The target is a DUF3788 domain-containing protein from Prolixibacteraceae.

Target sequence: MFETEILQFNFIKTNSKIMETSFFTDLTKIPGNDDLKIAIGDFFPMWMEIRDFTFEKYQLAIEEWFVSVKKFGWCYRIKDKKRAIIYLSPRIGYFIVSMVFGQKATDQILVSDISDSIKTDLMNSKVYMEERVVRIDVHDKQLLPDIKKLVEIKIAN

Starting minibinder: MSRRERRREIRRIFREFYDDDPYHQFLLFLGEFDPEDEDFEEDLEELLERFQEALEEAGIDVPIEDLEYLALYLIR

Predicted complex (target, then binder):
């Protein structure tokens, strides 16, 4: 019974694009915090800690939900006038942190005390015109200190 | 100017704006596309149109076909 349910869930997960798209696909309604809490569950406090920390470090930033490609649905970002500091993408029971780093910030990450798994993923990421996209699937609350350090490095660069 | 030289010049111009939100948003979502997806060309065109609109608002006028070349180059 449990094995059958796990296999069926994995089959549904691999045959759908749930992991590649936002939880929020109704483009007529901007997500609210209650909607977000339902979507990402136990990780909602961690999302809010990342948001609050980012605003603590850059008080003039703004936050917004946006849609780039309709089939990917709503995504969230914190930005200033010119650039995003951090992107958060809600999923079912977790969320994704995405950040873009140039070479100077990448060098700072590599000499920091951020976990080796993130450094390895950063160095294995595809380089787009001298930029690297970091993507972190947040399934572990122990990632929070590393994400906060990444935010500090992004803001400093 | 050849087509290759123009595309090199476009990449040079964007290097000065690579820390800008429209370019970061473009890179972020470009990396999510699967060229084998049935909807790939339609979804890419939608992303490129949004990127072009953002560039126009910033005073940068780039033909969509040059953005498409850049996107396909970057995916590889």
């Amino acid at each position: 019974m449990f094995e059958t349910e796990i296999l069926q869930f994995n089959f549904i997960k691999t045959n759908s694009k749930i992991m590649e798209t936002s939880f929020f696909t109704d483009l007529t309604k901007i997500p609210g915090n209650d909607d977000l809490k339902i979507a990402i569950g136990d990780f909602f406090p961690m999302w809010m800690e990342i948001r609050d920390f980012t605003f603590e470090k850059y008080q003039l930033a703004i936050e917004e939900w946006f849609v780039s490609v309709k089939k990917f649905g709503w995504c969230y970002r914190i930005k200033d006038k010119k650039r995003a500091i951090i992107y958060l993408s809600p999923r079912i029971g977790y969320f994704i942190v995405s950040m873009v780093f140039g070479q100077k910030a990448t060098d700072q990450i590599l000499v920091s005390d951020i976990s080796d798994s993130i450094k390895t993923d950063l160095m294995n990421s595809k380089v787009y015109m001298e930029e690297r996209v970091v993507r972190i699937d947040v399934h572990d609350k122990q990632l929070l200190p590393d994400i906060k350090k990444l935010v500090e490095i992004k803001i400093a660069n | 100017m050849s087509r290759r030289e123009r595309r090199r010049e476009i990449r040079r111009i964007f290097r000065e704006f690579y820390d800008d939100d429209p370019y970061h948003q473009f890179l972020l979502f470009l990396g999510e596309f699967d060229p084998e997806d049935e909807d790939f060309e339609e979804d890419l065109e939608e992303l490129l149109e949004r990127f072009q609109e953002a560039l126009e608002e910033a005073g940068i006028d780039v033909p969509i076909e040059d953005l498409e070349y850049l996107a396909l180059y970057l995916i590889r």

All structures and binding effects described here come from computational prediction, not from measurement.

## Round 1: Y23E+L28Q

In the binder's second helix, Y23 hydrogen-bonds to the backbone of target Y128, and L28 rests against target Y87 and S98. What happens with the more polar pair Y23E+L28Q?

The variant is a poorer predicted binder and is set aside. It has no reliable bound structure, though losing leucine's nonpolar contact is a plausible cost.

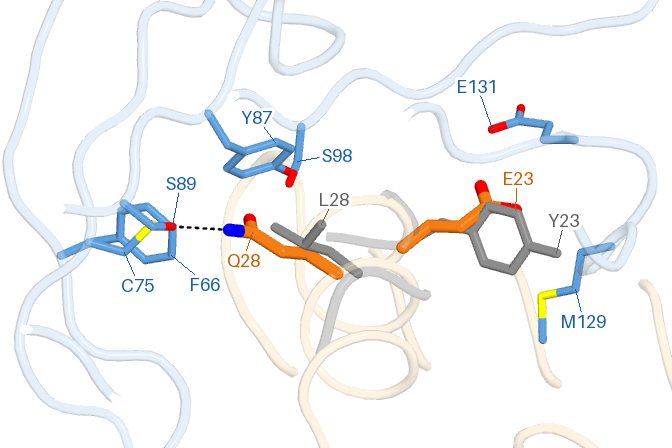
Binder mutations Y23E+L28Q near target Y87, S98, M129 and E131, with old side chains gray, new ones orange and target residues blue. Dashes in these pictures mark polar contacts in a single prediction; the discussion ignores those that don't recur across predictions.

## Round 2: Y18R+D21Y+L47A

Binder loop residue Y18 touches target E131, and L47 in helix 3 touches target V69. In helix 2, D21 forms salt bridges with target R77 and K79. How does Y18R+D21Y+L47A fare?

The modelled interaction gets much stronger, and this becomes the parent sequence. The binder shifts, laying Y21 against target R77, K79, K82, R83 and A84, while R18 and A47 only graze the target. An aromatic ring may suit the long carbon stems of those basic residues, but the three mutations share the credit.

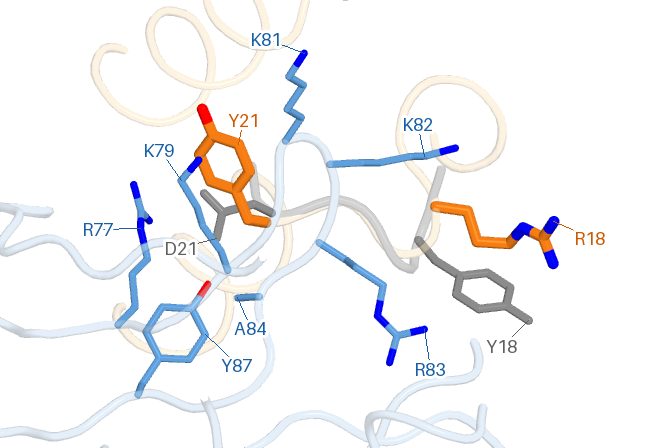
Binder mutations Y18R+D21Y with target R77, K79, K82, R83 and A84.

## Round 3: R11K+Y21P

R11, in binder helix 1, pairs with target E130, while Y21 makes a backbone hydrogen bond to target K82. What does R11K+Y21P do?

It is predicted to be severely damaging, so the parent sequence stays. No dependable binding mode emerges. Proline is the likelier culprit: it removes the aromatic ring and the backbone NH, whereas lysine preserves arginine's charge.

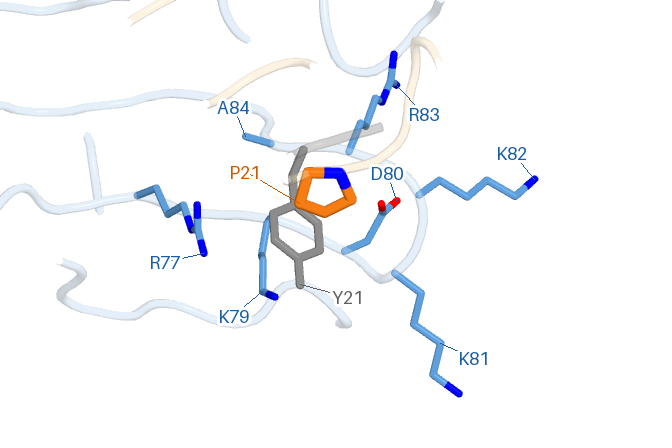
Binder mutation Y21P beside target R77 and the stretch from K79 to A84.

## Round 4: E32S+I75L

Binder E32, in helix 2, touches target F72 and pairs with target R91. I75, in helix 4, only brushes target K126. Does E32S+I75L make a difference?

The pair is expected to enhance affinity and is carried forward. S32 keeps the F72 contact and hydrogen-bonds to target E20, while L75 remains peripheral. Elsewhere, binder Y23 gains a hydrogen bond to target E131. A hydroxyl probably suits the acidic E20 better than another carboxylate does, although neither mutation is tested alone.

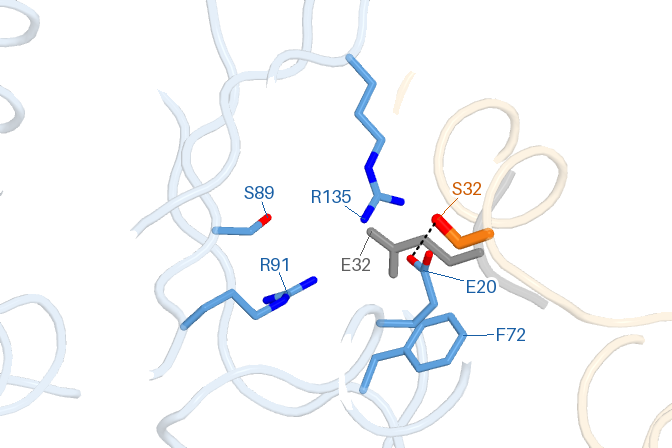
Binder mutation E32S among target E20, F72 and R91.

## Round 5: Y21D+L75I

Binder Y21 lies across target R77, K79, R83 and A84, and L75 skims target K126. What if Y21D+L75I restores the starting residues?

The result is a far poorer predicted binder and is dropped. D21 regains a salt bridge to R77 and the I75 backbone bonds to K126, but binder Y23 loses its hold on target E131. This suggests that the ring's fit matters more at position 21 than charge pairing.

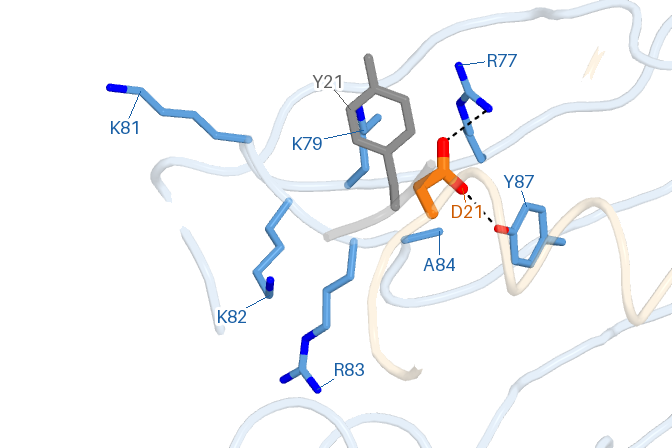
Binder mutation Y21D with target R77, K79, R83 and Y87.

## Round 6: D19H+S32A

Binder loop residue D19 sits at the fringe of target K82 and R83, while S32 hydrogen-bonds to target E20. Where does D19H+S32A lead?

The modelled interaction gets much weaker, and neither mutation is kept. H19 makes only glancing contact. A32 still touches target E20 and F72 but has no hydroxyl to offer, and binder Y23 disengages from target E131. The missing hydrogen bonds may account for the decline.

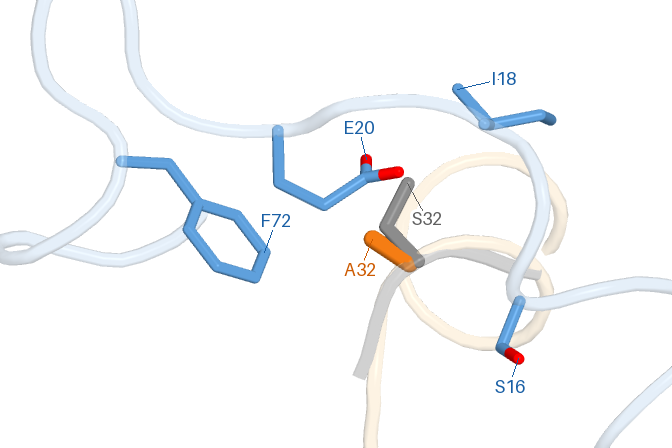
Binder mutation S32A near target E20 and F72, with the old binder overlaid on the new pose.

## Round 7: L30G+L75Y

L30, in binder helix 2, leans on target Y128, and L75 lies at the edge of target K126. How does L30G+L75Y play out?

It is expected to reduce affinity sharply, leaving the parent sequence in place. Y75 reaches target Y128 and M129, but G30 loses Y128. The binder moves, and its first helix gives up contacts with target M129 and E130. Glycine may also loosen helix 2.

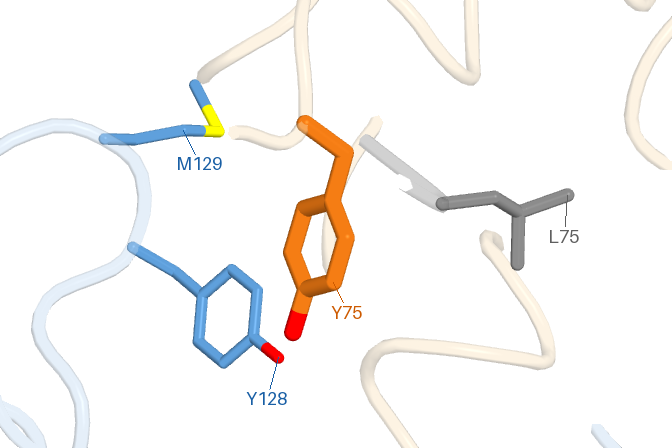
Binder mutation L75Y beside target Y128 and M129, with the old binder superimposed on the new pose.

## Round 8: D19N+D39Y

Two binder loop aspartates make only faint contact, D19 with target K82 and R83, and D39 with target K71. What comes of D19N+D39Y?

The pair is predicted to be highly damaging and is discarded. The binder cannot be placed with confidence, and such faint contacts do not explain why. Longer-range attraction to the target's basic loops might contribute.

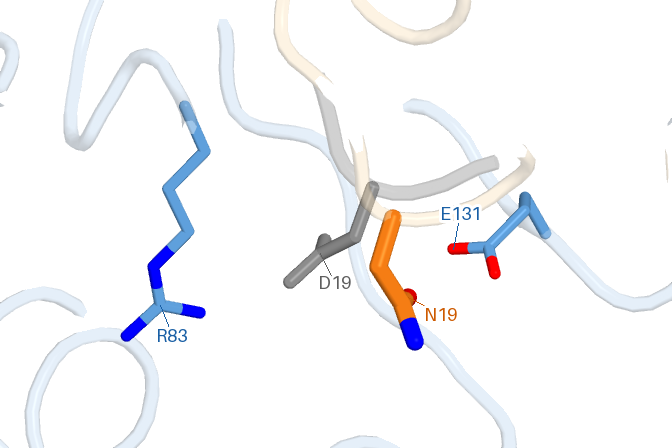
Binder mutation D19N with target R83 and E131.

## Round 9: D43Y+E46W

In binder helix 3, D43 forms a salt bridge with target K71, while E46 touches target V69 and hydrogen-bonds to the K70 backbone. How does this target loop respond to the aromatics of D43Y+E46W?

The modelled interaction weakens greatly, and the parent sequence stands. No convincing complex forms. The lysine-bearing loop probably favors acidic partners, and the bulky rings may also crowd it.

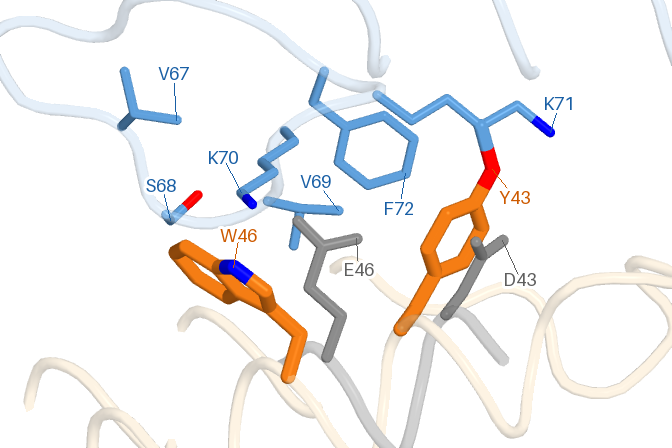
Binder mutations D43Y+E46W along target V67 through F72.

## Round 10: Y21D+Q25F+L30S

Binder Q25, in helix 2, touches target F66 and S68 and hydrogen-bonds to target R77. Along the same helix, Y21 covers the target's basic patch and L30 meets target Y128. What is the effect of Y21D+Q25F+L30S?

This is a much poorer predicted binder and goes no further. Its placement is uncertain. Three interface residues change character at once, so blame is hard to assign, though Y21D also accompanies the loss in round 5.

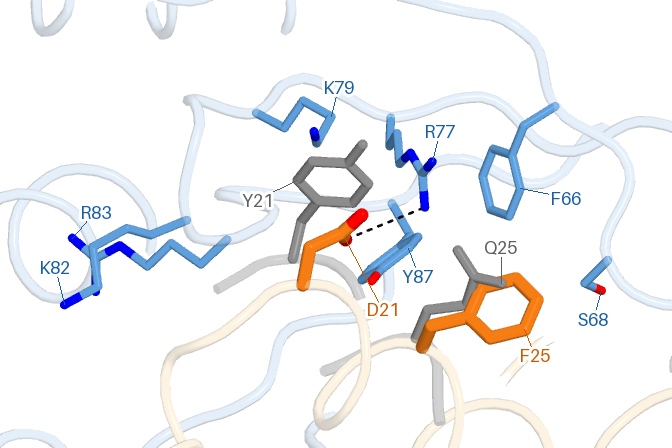
Binder mutations Y21D+Q25F near target F66, S68, R77 and K79.

## Round 11: D20N+D37S

From the binder's loops, D20 forms a salt bridge with target K82, and D37 does so with target K17 and K71. What happens when D20N+D37S neutralizes both?

The change is expected to reduce affinity substantially and is rejected. N20 and S37 hardly reach the target, and binder Y23 again lets go of target E131. Polarity alone seems a poor substitute for negative charge beside these lysines.

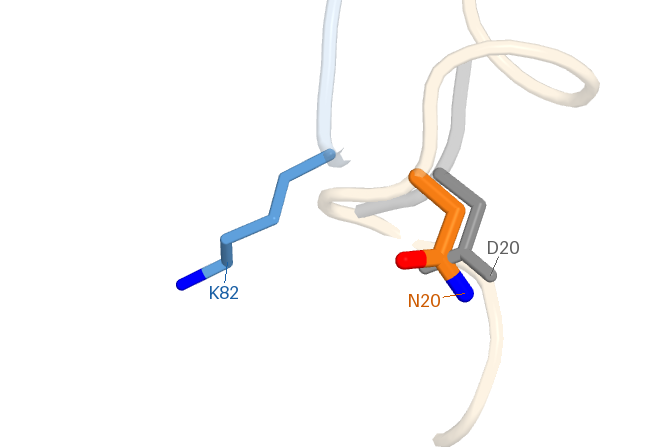
Binder mutation D20N beside target K82, with the old binder overlaid on the new pose.

## Round 12: L27I+L30I+R76V

Binder L27 and L30 both contact target Y128 from helix 2, while the terminal R76 grazes target K126. Does L27I+L30I+R76V change much?

It makes a far poorer predicted binder, so the parent sequence is retained. Both isoleucines still meet Y128, I27 adds target E131 and V133, and V76 has no lasting partner. However, binder Y21 loses contacts with target A84 and Y87. Isoleucine branches close to the backbone, which may disturb how the helix sits.

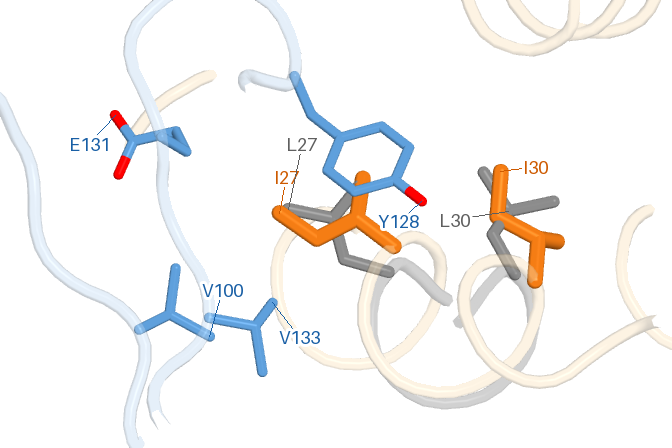
Binder mutations L27I+L30I with target V100, Y128, E131 and V133.

## Round 13: Q25F+L27I

Binder Q25 hydrogen-bonds to target R77 next to the aromatic F66, and L27 rests on target Y128. Is Q25F+L27I a match for these surroundings?

The combination is predicted to be strongly damaging and is not adopted. As in round 10, a variant carrying F25 lacks a trustworthy bound structure. Position 25 may need a smaller, polar partner for R77, although L27I could also contribute.

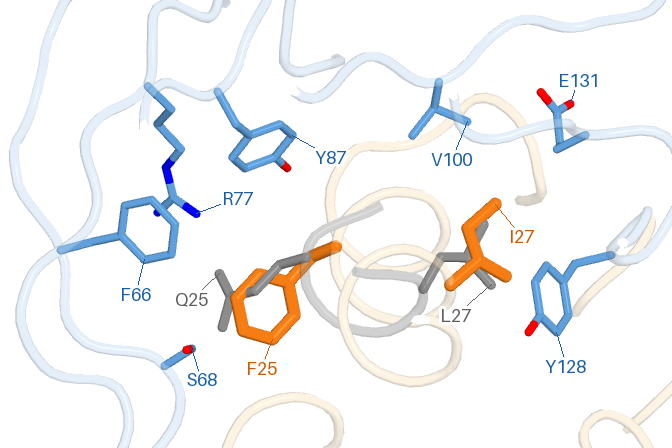
Binder mutations Q25F+L27I among target F66, R77, Y87 and Y128.

## Round 14: R50Y+R76L

R50, in binder helix 3, lies against target S68, and R76 lightly touches target K126. What follows when R50Y+R76L replaces both arginines?

The modelled interaction becomes far weaker, and both arginines stay. No clear docking arrangement appears, and the modest original contacts offer little explanation for so large an effect.

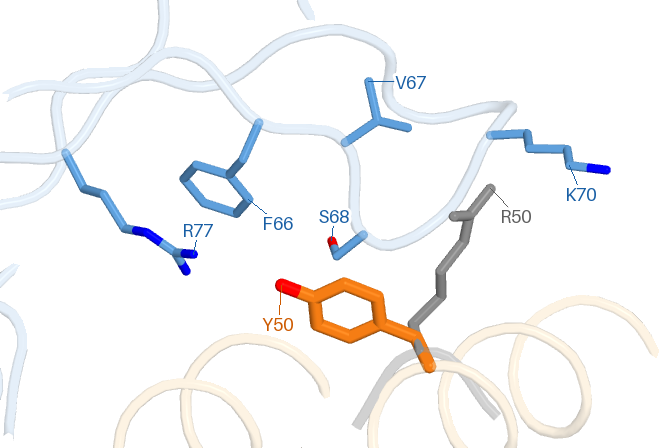
Binder mutation R50Y near target F66, V67 and S68.

## Round 15: L30F+E36Y+A47G

Binder L30 contacts target Y128, loop residue E36 has no steady partner, and A47 just reaches target S68 and V69. How does L30F+E36Y+A47G compare?

It is expected to reduce affinity greatly and is left behind. With the binding mode unresolved, the reasons are tentative: phenylalanine may crowd Y128, and glycine may destabilize helix 3.

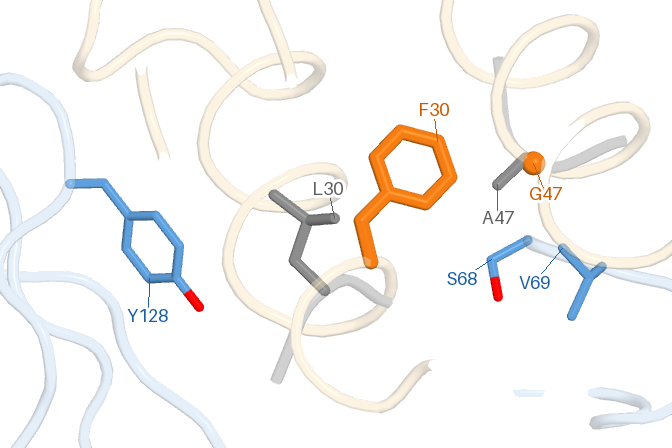
Binder mutations L30F+A47G with target S68, V69 and Y128, the variant overlaid on the earlier design's pose.

## Round 16: F14Y+Q25D

F14, in binder helix 1, sits against target M129, E130 and E131, while Q25 hydrogen-bonds to target R77. What does F14Y+Q25D bring?

The pair is predicted to be advantageous and joins the parent sequence. Y14 hydrogen-bonds to E131 while staying against M129. D25 forms a salt bridge with R77, hydrogen-bonds to target Y87 and keeps contact with target F66. Each mutation adds a polar interaction at an existing contact, so either or both could be responsible.

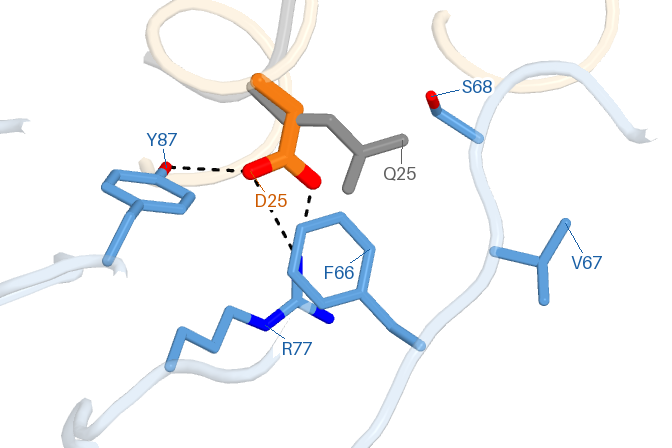
Binder mutation Q25D with target F66, R77 and Y87.

## What this target wants

The best design comes from round 16 and is a far better predicted binder than the start. It carries F14Y+Y18R+D21Y+Q25D+E32S+L47A+I75L.

Final sequence: MSRRERRREIRRIYREFRDDYPYHDFLLFLGSFDPEDEDFEEDLEEALERFQEALEEAGIDVPIEDLEYLALYLLR

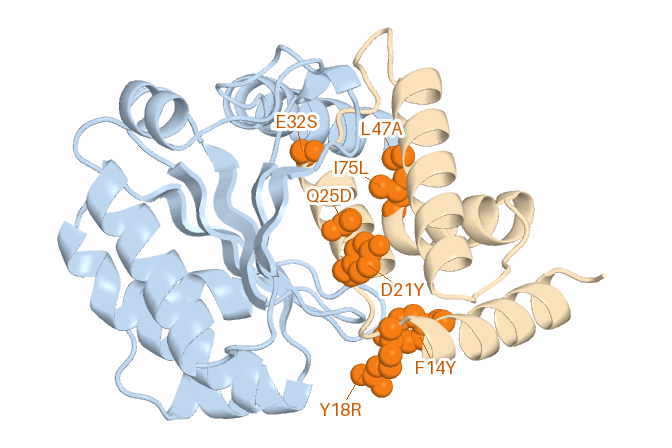
The whole final complex, with the target pale blue, the binder pale orange and side chains that differ from the start as orange spheres.

The predictions favor an interface built around binder helix 2. They place tyrosine at 21 across the target's basic patch, aspartate at 25 against target R77, and leucines at 27, 28 and 30 against target Y87 and Y128. Binder tyrosines at 14 and 23 hydrogen-bond to target E131, while R18 pairs with target E130 and L74 rests on target Y128 and M129. Serine is favored at 32, though its bond to target E20 is not prominent in the final model.

Around this core, the predictions favor acidic binder residues at 20, 37, 39, 43 and 46, facing target K17, K70, K71 and K82. They argue against neutralizing those acids, putting proline or glycine in the helices, placing phenylalanine at 25 or replacing the central leucines. Because every round combines mutations, each of these single-position preferences remains an inference.